# Reading a helical surface with a nanobody

A glutamine stands among the leucines, valines and alanine of a helical face, a polar side chain in largely greasy company. It belongs to the target, a DUF6438 domain-containing protein from Gammaproteobacteria. None of the binders described here has been made or assayed, so all structures and binding effects are predictions.

Target: MVCSNNSRLWDKFSAALQFSRAAGVILTNHHRRPIIKKVIYLVVLTLLFGCSDTEQWQPQIERMVADSPTKAQVVSFSRGACYGTCPVYDFYIFPDDNFVFIGRAHVDKIGAYRGTLEAGTFQSLINLVDNNNFLKLSRIGYFGKSNSESATFKCGSYETDHPTVSIGVQLQEMELTVAHNLGCSDFPDEQVLLKMFATFEQVVVLNSKGLI

Starting nanobody: EVQLQASGGGLVQAGGSLRLSCAASGRTDYINVMAWFRQAPGKEREFVTAINLLIGIASYTDSVKGRFTISRDNAKNTVYLEMNSLKPEDTAVYYCATVNPRTSWKPYYPSDVAYWGQGTQVTVSS

Predicted structure:
């Protein structure tokens, strides 16, 4: 179990530029968020084992967001696990149309990779989110089976063993998330979710040649 | 519930150009992606190109990149395929198609298609 929790060592890189060159990812440490502190603590705890690859993804993302403290906006798409060989990854898109892909399981490349999207992609995805009442959807947040008897959202139909996909939108002081367990169907907003998530996933697939 | 009408095929010399159209009708509010596939004689249908109707992002199979351009006109529920620098190996029946939203993460396979058009013949002579 210890090796499954191991991550790459980050404390050896006194400058973020050295680490980003080695990993092929440009990362920086300019932001001082509580999440960054938690990740530094986790990295220190895992230094003694060093048998895993690039599992310290959240610090990389938080540092990249911190590089643009006055314009820190990110949209993201994540694909979670199922049983079997479903791809598991995160994909982060920045206002300058750069992206970071983080491969976690059942993908062609594990670890963090960066690239560039067609100009205007970030703005198009922000417009898509705005045009589909994402704020309203985010008040429900999770379109899947709830363990709570008092939950106000219920799937019309539900099948187990499907992955959950999620879209995250970070605005300077606000983070909104909408997640959909793909086994959850037959609810009022289903078509809106399917079209919006499919559009995000197409951006990922078209720009992840050789990664997924 | 969706009907797709493809047109614009024909006979052209190698190096020439053609423009295909695909108009969608019926329950078009369910359409997210439109695509072109092609089938050469004795071969299986293969993916050529697709466009997302919501944000306009497009994809192309490697053999047509730089020669083919897909575009959309959402007011007319129509997509176009501009085919330039045509080669004899581009000879095929070209089918427009829609992709089911729940399967859009696999737009490259015929099994991901929700609705097919009837197809239009493109013949490239040497």
């Amino acid at each position: 179990m210890v090796c499954s929790n191991n991550s790459r060592l980050w404390d050896k890189f006194s400058a973020a530029l050295q680490f980003s060159r080695a990993a092929g990812v440009i990362l920086t440490n300019h932001h001082r968020r509580p999440i960054i502190k938690k990740v530094i603590y986790l990295v220190v705890l895992t230094l003694l084992f060093g048998c895993s690859d690039t599992e310290q993804w959240q610090p990389q993302i938080e540092r990249m967001v911190a590089d643009s403290p006055t314009k820190a906006q990110v949209v993201s798409f994540s694909r979670g696990a199922c049983y079997g060989t479903c791809p598991v990854y995160d994909f982060y898109i920045f206002p300058d149309d750069n992206f970071v892909f983080i491969g976690r399981a059942h993908v062609d490349k594990i670890g963090a990779y960066r690239g560039t999207l067609e100009a205007g992609t970030f703005q198009s995805l922000i417009n898509l989110v705005d045009n589909n009442n994402f704020l309203k959807l985010s008040r429900i947040g999770y379109f899947g089976k709830s363990n709570s008897e008092s939950a106000t959202f219920k799937c019309g139909s539900y099948e187990t063993d499907h992955p959950t996909v999620s879209i995250g939108v970070q605005l300077q002081e606000m983070e909104l998330t909408v997640a959909h367990n793909l086994g959850c169907s037959d609810f009022p907003d289903e078509q809106v979710l399917l079209k919006m998530f499919a559009t995000f996933e197409q951006v990922v697939v078209l720009n992840s040649k050789g990664l997924i | 519930e969706v009907q797709l009408q493809a047109s614009g095929g024909g006979l052209v010399q190698a190096g020439g150009s053609l423009r295909l159209s695909c108009a969608a009708s019926g329950r078009t509010d369910y359409i997210n992606v439109m695509a072109w596939f092609r089938q050469a004689p004795g071969k299986e249908r293969e993916f050529v190109t697709a466009i997302n109707l919501l944000i306009g992002i497009a994809s192309y199979t490697d053999s047509v990149k730089g020669r083919f351009t897909i575009s959309r006109d959402n007011a007319k529920n129509t997509v176009y395929l501009e085919m330039n620098s045509l080669k004899p190996e581009d000879t095929a029946v070209y089918y427009c198609a829609t992709v089911n939203p729940r399967t859009s993460w696999k737009p490259y396979y015929p099994s991901d298609v929700a609705y097919w058009g009837q197809g239009t013949q493109v013949t490239v002579s040497s």

Residues are numbered sequentially along each chain, not by an antibody scheme. Each round makes substitutions in the parent sequence, the best design up to that point.

## 1. p.Ser59Ala

Ser59, in the binder's CDR2, rests against the target's Leu206. The variant is predicted to associate with the target more readily than the parent sequence does, and is carried forward. Alanine keeps the contact, and shedding the hydroxyl probably makes it a better neighbour for leucine.

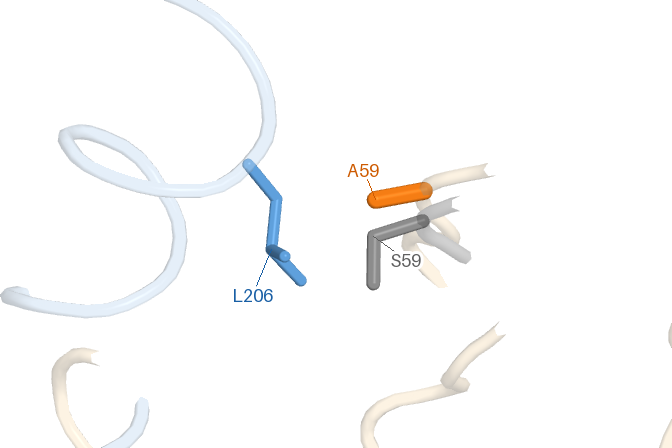
p.Ser59Ala beside target Leu206, with the old side chain gray, the new one orange and target residues blue. Dashes in these pictures mark polar contacts in a single prediction; some don't hold up in repeat predictions, and the text doesn't count them.

## 2. p.Arg102Tyr

Arg102, in CDR3, forms a salt bridge with the target's Glu190, hydrogen-bonds to the backbone of Leu182 and lies against Leu194. In the model, the variant binds far less strongly than the parent sequence, and is set aside. No reliable pose emerges. Tyrosine lacks the charge and flexible reach that these contacts seem to need.

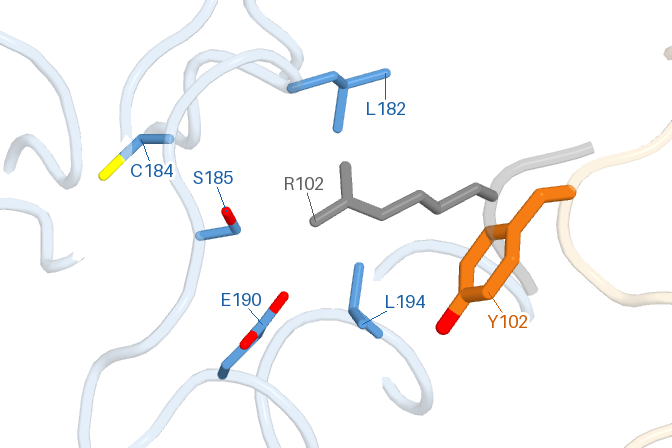
p.Arg102Tyr with target Leu182, Glu190 and Leu194.

## 3. p.Ala59Met

The binder's Ala59 touches target Leu206. The variant's affinity is estimated to be much lower than that of the parent sequence, so alanine stays. The model cannot place the binder with confidence. Methionine is nonpolar too, but is probably too long for the space.

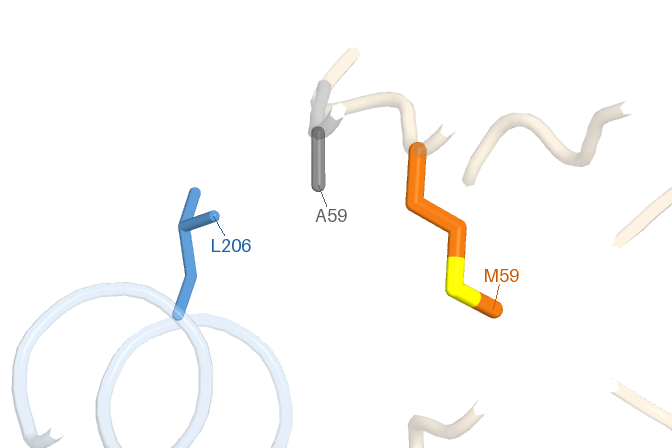
p.Ala59Met beside target Leu206.

## 4. p.Asn32Thr

In the parent sequence, Asn32 of CDR1 only grazes the target's Lys195, Ala198, Thr199 and Gln202. The prediction is a far better binder, which becomes the parent sequence. Thr32 fits against Lys195 and Ala198 and hydrogen-bonds to Gln202, the glutamine of the helical face. Its compact pairing of methyl and hydroxyl seems to match this mixed surface.

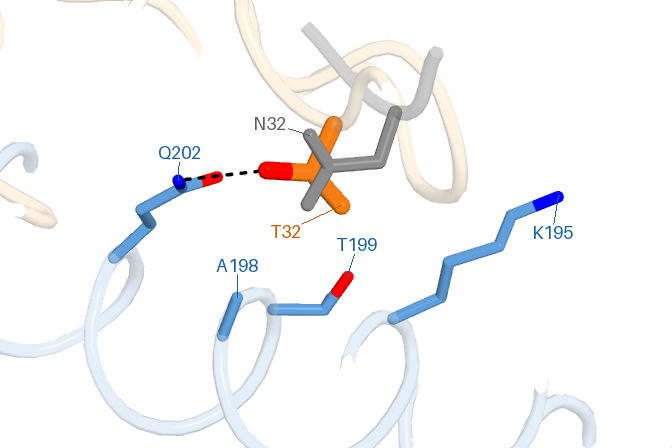
p.Asn32Thr among target Lys195, Ala198, Thr199 and Gln202.

## 5. p.Ala59Ser

This substitution returns serine to the binder position where alanine meets target Leu206. The variant behaves computationally as a severely compromised binder and is dropped. Ser59 still touches Leu206, but the binder's Thr32 loses its contacts with Ala198 and Gln202, and its Val33 also leaves Gln202. A hydroxyl beside the leucine may shift the whole binder, though the contacts do not show how.

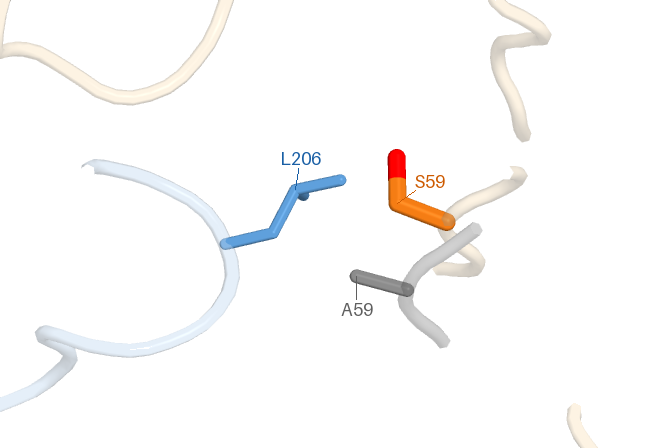
p.Ala59Ser beside target Leu206.

## 6. p.Arg102Tyr

The substitution recurs, now alongside Thr32, with the binder's Arg102 engaging target Glu190 and the Leu182 backbone. Should the binder carry it, affinity is expected to fall steeply, so arginine stays. Again no dependable pose appears. The gain in CDR1 apparently cannot make up for losing the arginine.

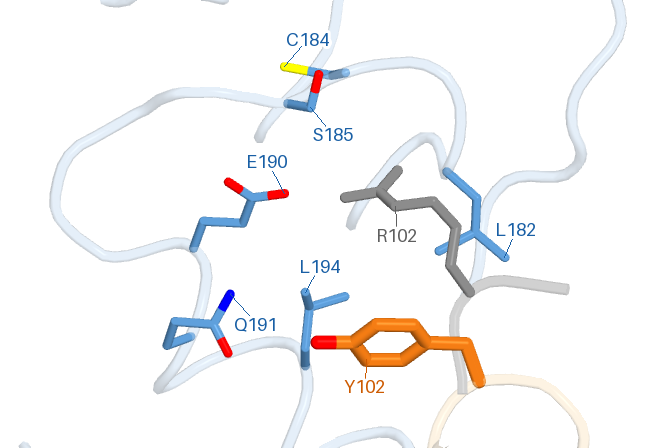
p.Arg102Tyr with target Leu182, Glu190, Gln191 and Leu194.

## 7. p.Thr32Asp/p.Ile51Phe

The binder's Thr32 contacts target Lys195, Ala198 and Gln202, while Ile51 of CDR2 merely brushes Leu206. The variant is modelled as associating far less readily than the parent sequence and is discarded. It has no trustworthy pose. Aspartate may put charge where a methyl fitted, or phenylalanine may crowd CDR2; the two effects cannot be separated.

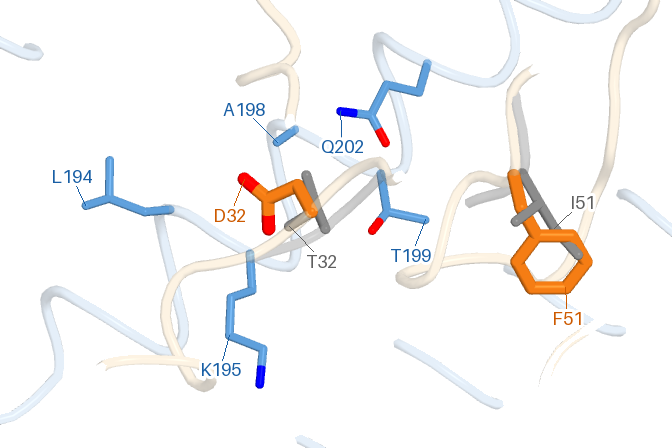
p.Thr32Asp/p.Ile51Phe laid onto the parent sequence's pose, near target Lys195, Ala198 and Gln202.

## 8. p.Asn52Thr/p.Ser104Pro

Asn52 of CDR2 lies against target Thr199 and hydrogen-bonds to it and to Gln202; Ser104 of CDR3 has no stable contact. The variant is predicted to bind more strongly than the parent sequence, and replaces it.

Thr52 only skims the helix, while Pro104 meets the target's Arg79 and Pro87. The binder's Ala50 and Trp105 reach Leu206 and its Ile55 reaches Val203, though contacts with Gln191, Ser124 and Val205 lapse. Proline may stiffen CDR3 usefully, but neither substitution can take sole credit.

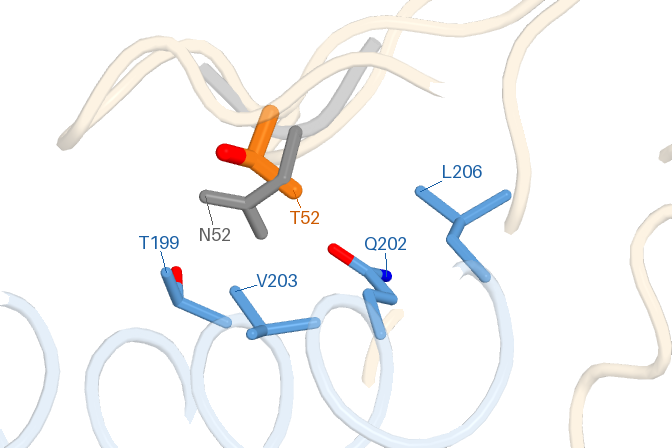
p.Asn52Thr with target Thr199, Gln202, Val203 and Leu206.

## 9. p.Lys106Met

Lys106 of CDR3 leans on the target's Ile212. Estimated affinity is lower than that of the parent sequence, so lysine stays. Met106 contacts Gln202, Val205 and Leu206, and the binder's Tyr108 gains contact with Val205 and a hydrogen bond to the Leu206 backbone. However, binder Pro104 leaves Arg79 and Pro107 leaves Val205. The rearrangement of the loop may cost more than the new packing returns.

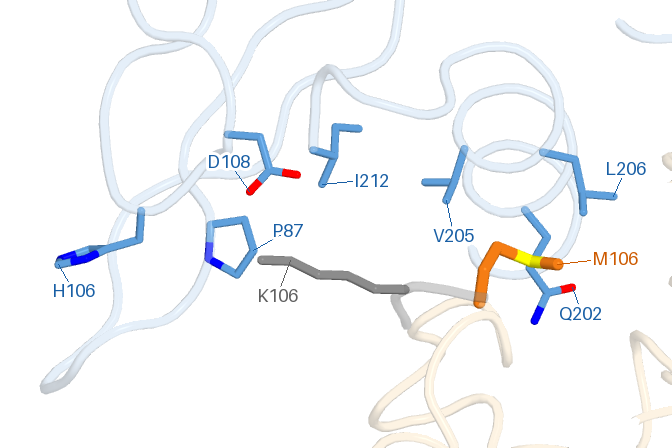
p.Lys106Met with target Gln202, Val205, Leu206 and Ile212.

## 10. p.Arg102Ser

The binder's Arg102 pairs with target Glu190 and lies along Leu194. The computed result is a far worse binder, which is not kept. Ser102 makes no lasting contact. Despite some new packing elsewhere, the binder's Pro104 leaves Arg79 and Pro87, and its Trp105 leaves Leu206. Since a small replacement fares badly as well as a bulky one, arginine's own charge and length probably matter.

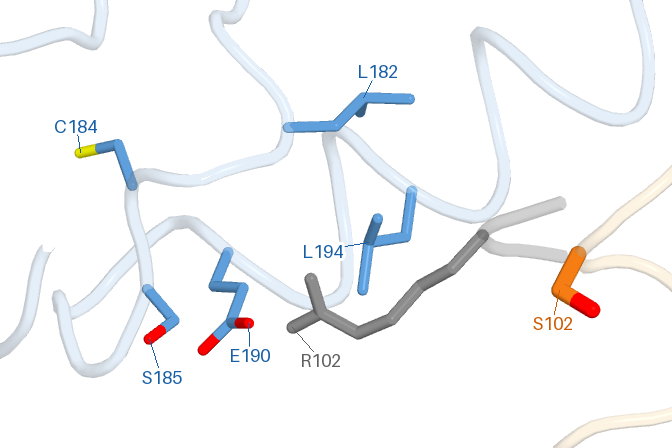
p.Arg102Ser with target Leu182, Glu190 and Leu194.

## 11. p.Arg27Ile/p.Ile55Leu/p.Pro104Tyr/p.Pro107Glu

Arg27 of CDR1 has no settled contact, and Ile55 of CDR2 sits against target Leu128, Thr199 and Val203. In CDR3, Pro104 touches Arg79 and Pro87, and Pro107 touches Val205 and Leu206. The variant behaves in the model as a badly compromised binder and is dropped. Its placement is uncertain. Removing both prolines could loosen CDR3, and glutamate suits a greasy patch poorly, but no single substitution can be blamed.

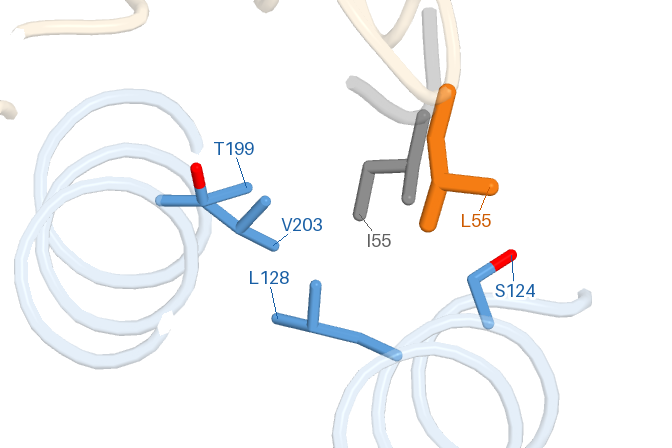
p.Ile55Leu, with the variant laid onto the parent sequence's pose, near target Ser124, Leu128, Thr199 and Val203.

## 12. p.Ile55Tyr

The binder's Ile55 spans Leu128 on one target helix and Thr199 and Val203 on another. With tyrosine here, affinity is expected to drop sharply, so isoleucine stays. No convincing pose is found. A large ring ending in a hydroxyl probably cannot fit where the branched aliphatic side chain does.

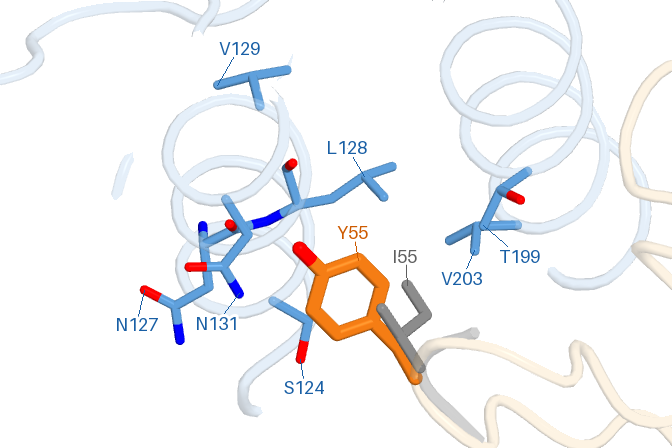
p.Ile55Tyr laid onto the parent sequence's pose, near target Ser124, Leu128, Thr199 and Val203.

## 13. p.Arg27Gly/p.Leu54Phe/p.Ala58Ser/p.Arg102Val

The binder's Arg27 and Ala58 have no persistent contacts, Leu54 touches target Thr199, and Arg102 engages Glu190 and Leu194. The variant is predicted to associate much less readily than the parent sequence and is set aside.

Gly27 stays out of contact, Phe54 only grazes Thr199, and Ser58 brushes the target's Glu118. Val102 keeps Leu194 but has no salt bridge. CDR2 gains packing around Glu118, Thr121 and Ser124, while the backbone of binder Asp29 loses its hydrogen bond to Lys195. Loss of the arginine is a likely contributor, given earlier rounds, but is not isolated here.

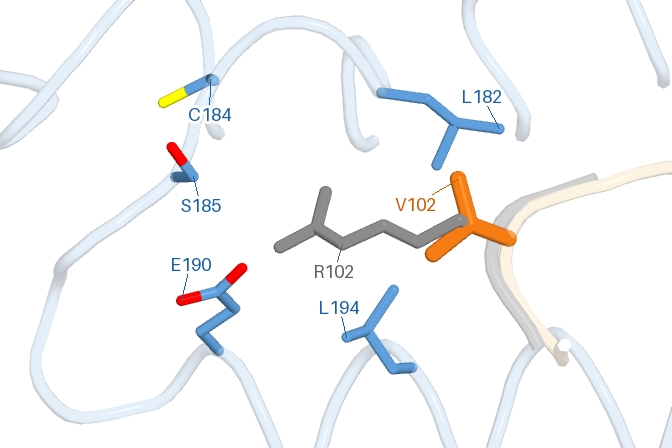
p.Arg102Val with target Leu182, Glu190 and Leu194.

## 14. p.Thr32His

The binder's Thr32 rests on target Lys195 and hydrogen-bonds to Gln202. Computed binding is far weaker than for the parent sequence, so threonine stays. His32 contacts Ala198 instead, and the backbone bond from binder Asp29 to Lys195 disappears. The ring is probably too large to let CDR1 lie close to the helix.

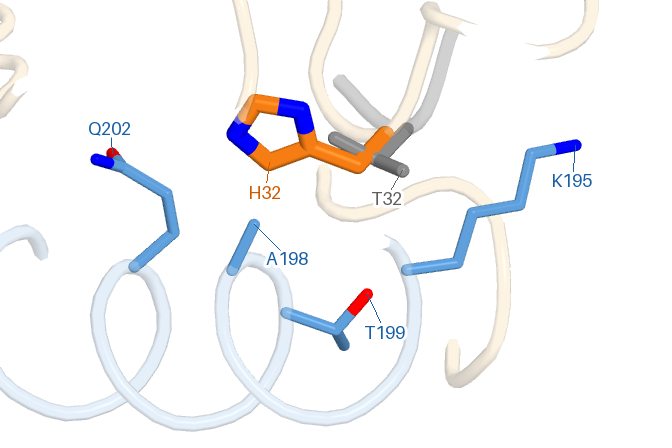
p.Thr32His among target Lys195, Ala198, Thr199 and Gln202.

## 15. p.Ala59Val

The binder's Ala59 still sits against target Leu206. The variant's affinity is estimated to be lower than that of the parent sequence, and alanine is retained. Val59 keeps the contact, so the contacts alone give no explanation. Together with serine and methionine, it suggests a position that prefers a nonpolar side chain but has little room beyond a methyl.

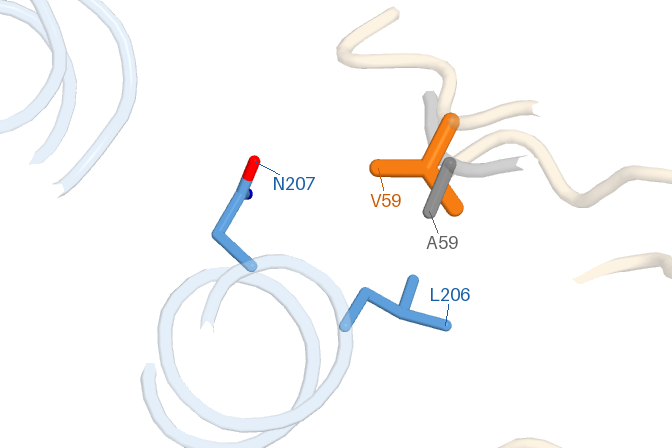
p.Ala59Val beside target Leu206 and Asn207.

## 16. p.Tyr30Lys

Tyr30 of CDR1 lightly touches the target's Gln191. The prediction is a worse binder, which is not carried forward. Lys30 only skims Gln191 and Lys195, although the binder's Tyr108 gains a hydrogen bond to the Leu206 backbone. A positive charge near target Lys195 may be unwelcome, but such faint contacts leave the cause uncertain.

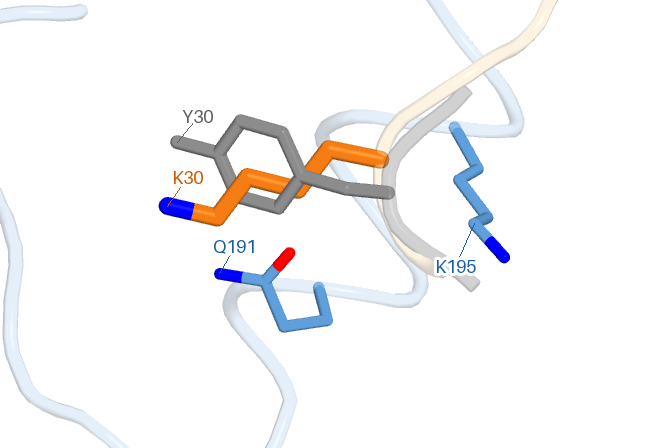
p.Tyr30Lys near target Gln191 and Lys195.

## 17. p.Val33Leu/p.Val99Gln/p.Pro101Ile/p.Tyr108Leu

Val33 of CDR1 contacts target Gln202. In CDR3, Val99 grazes Gln202, Pro101 grazes Leu194 and Ala198, and Tyr108 lies on Lys209. The variant behaves as an improved binder in the model and is kept.

Leu33 stays on Gln202, Gln99 hydrogen-bonds to it, and Ile101 covers Leu194, Lys195 and Ala198; Leu108 has no regular contact. The binder's Tyr30 settles onto Gln191 and Leu194, its Pro104 trades Arg79 and Pro87 for Ala198, and its Ala50 leaves Leu206. Fuller coverage of the helix plausibly explains the gain, which belongs to the substitutions as a group.

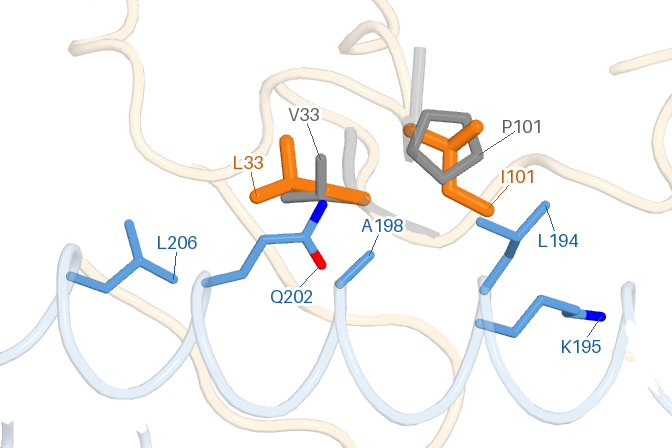
p.Pro101Ile and p.Val33Leu with target Leu194, Lys195, Ala198, Gln202 and Leu206.

## The resulting design

The round 17 variant is the best overall, combining the substitutions of rounds 1, 4, 8 and 17. It has a confidently modelled interface and is predicted to bind far better than the starting nanobody.

Final sequence: EVQLQASGGGLVQAGGSLRLSCAASGRTDYITLMAWFRQAPGKEREFVTAITLLIGIAAYTDSVKGRFTISRDNAKNTVYLEMNSLKPEDTAVYYCATQNIRTPWKPLYPSDVAYWGQGTQVTVSS

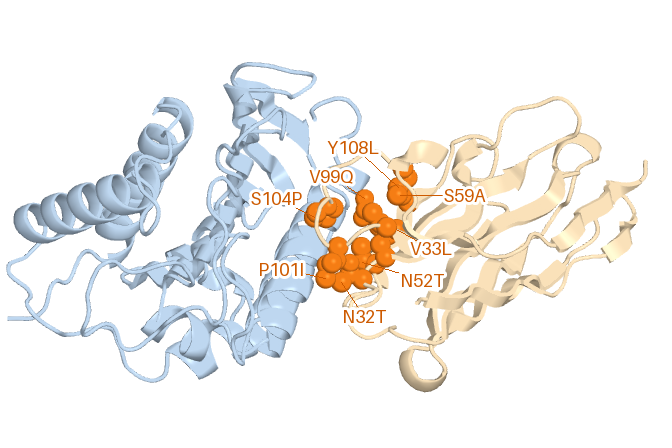
The whole final complex, with the target pale blue, the binder pale orange and side chains that differ from the start as orange spheres.

## What the target wants

The predictions favor a binder that follows the target's helix from Glu190 to Leu206. Single substitutions give the clearest guidance: arginine at binder position 102 for Glu190, Leu194 and the Leu182 backbone; threonine at 32 for Lys195 and Gln202; isoleucine at 55 between Leu128 and Val203; and alanine at 59 against Leu206.

Gln99 as a polar partner for Gln202, Ile101 over Leu194 and Ala198, and Pro104 are supported only in combination with other changes. In the final model, the binder's Leu54 adds nonpolar contact around Leu128 and Thr199, its Trp105 covers Arg79, Pro87 and Glu201, and its Asp29 backbone bonds to Lys195.

The predictions disfavor removing the arginine, placing rings at binder positions 32 or 55, and adding either bulk or a hydroxyl at 59. Lysine at 30 and methionine at 106 carry smaller penalties. Throughout, side chains that match the local size and polarity are favored over those that simply add contact.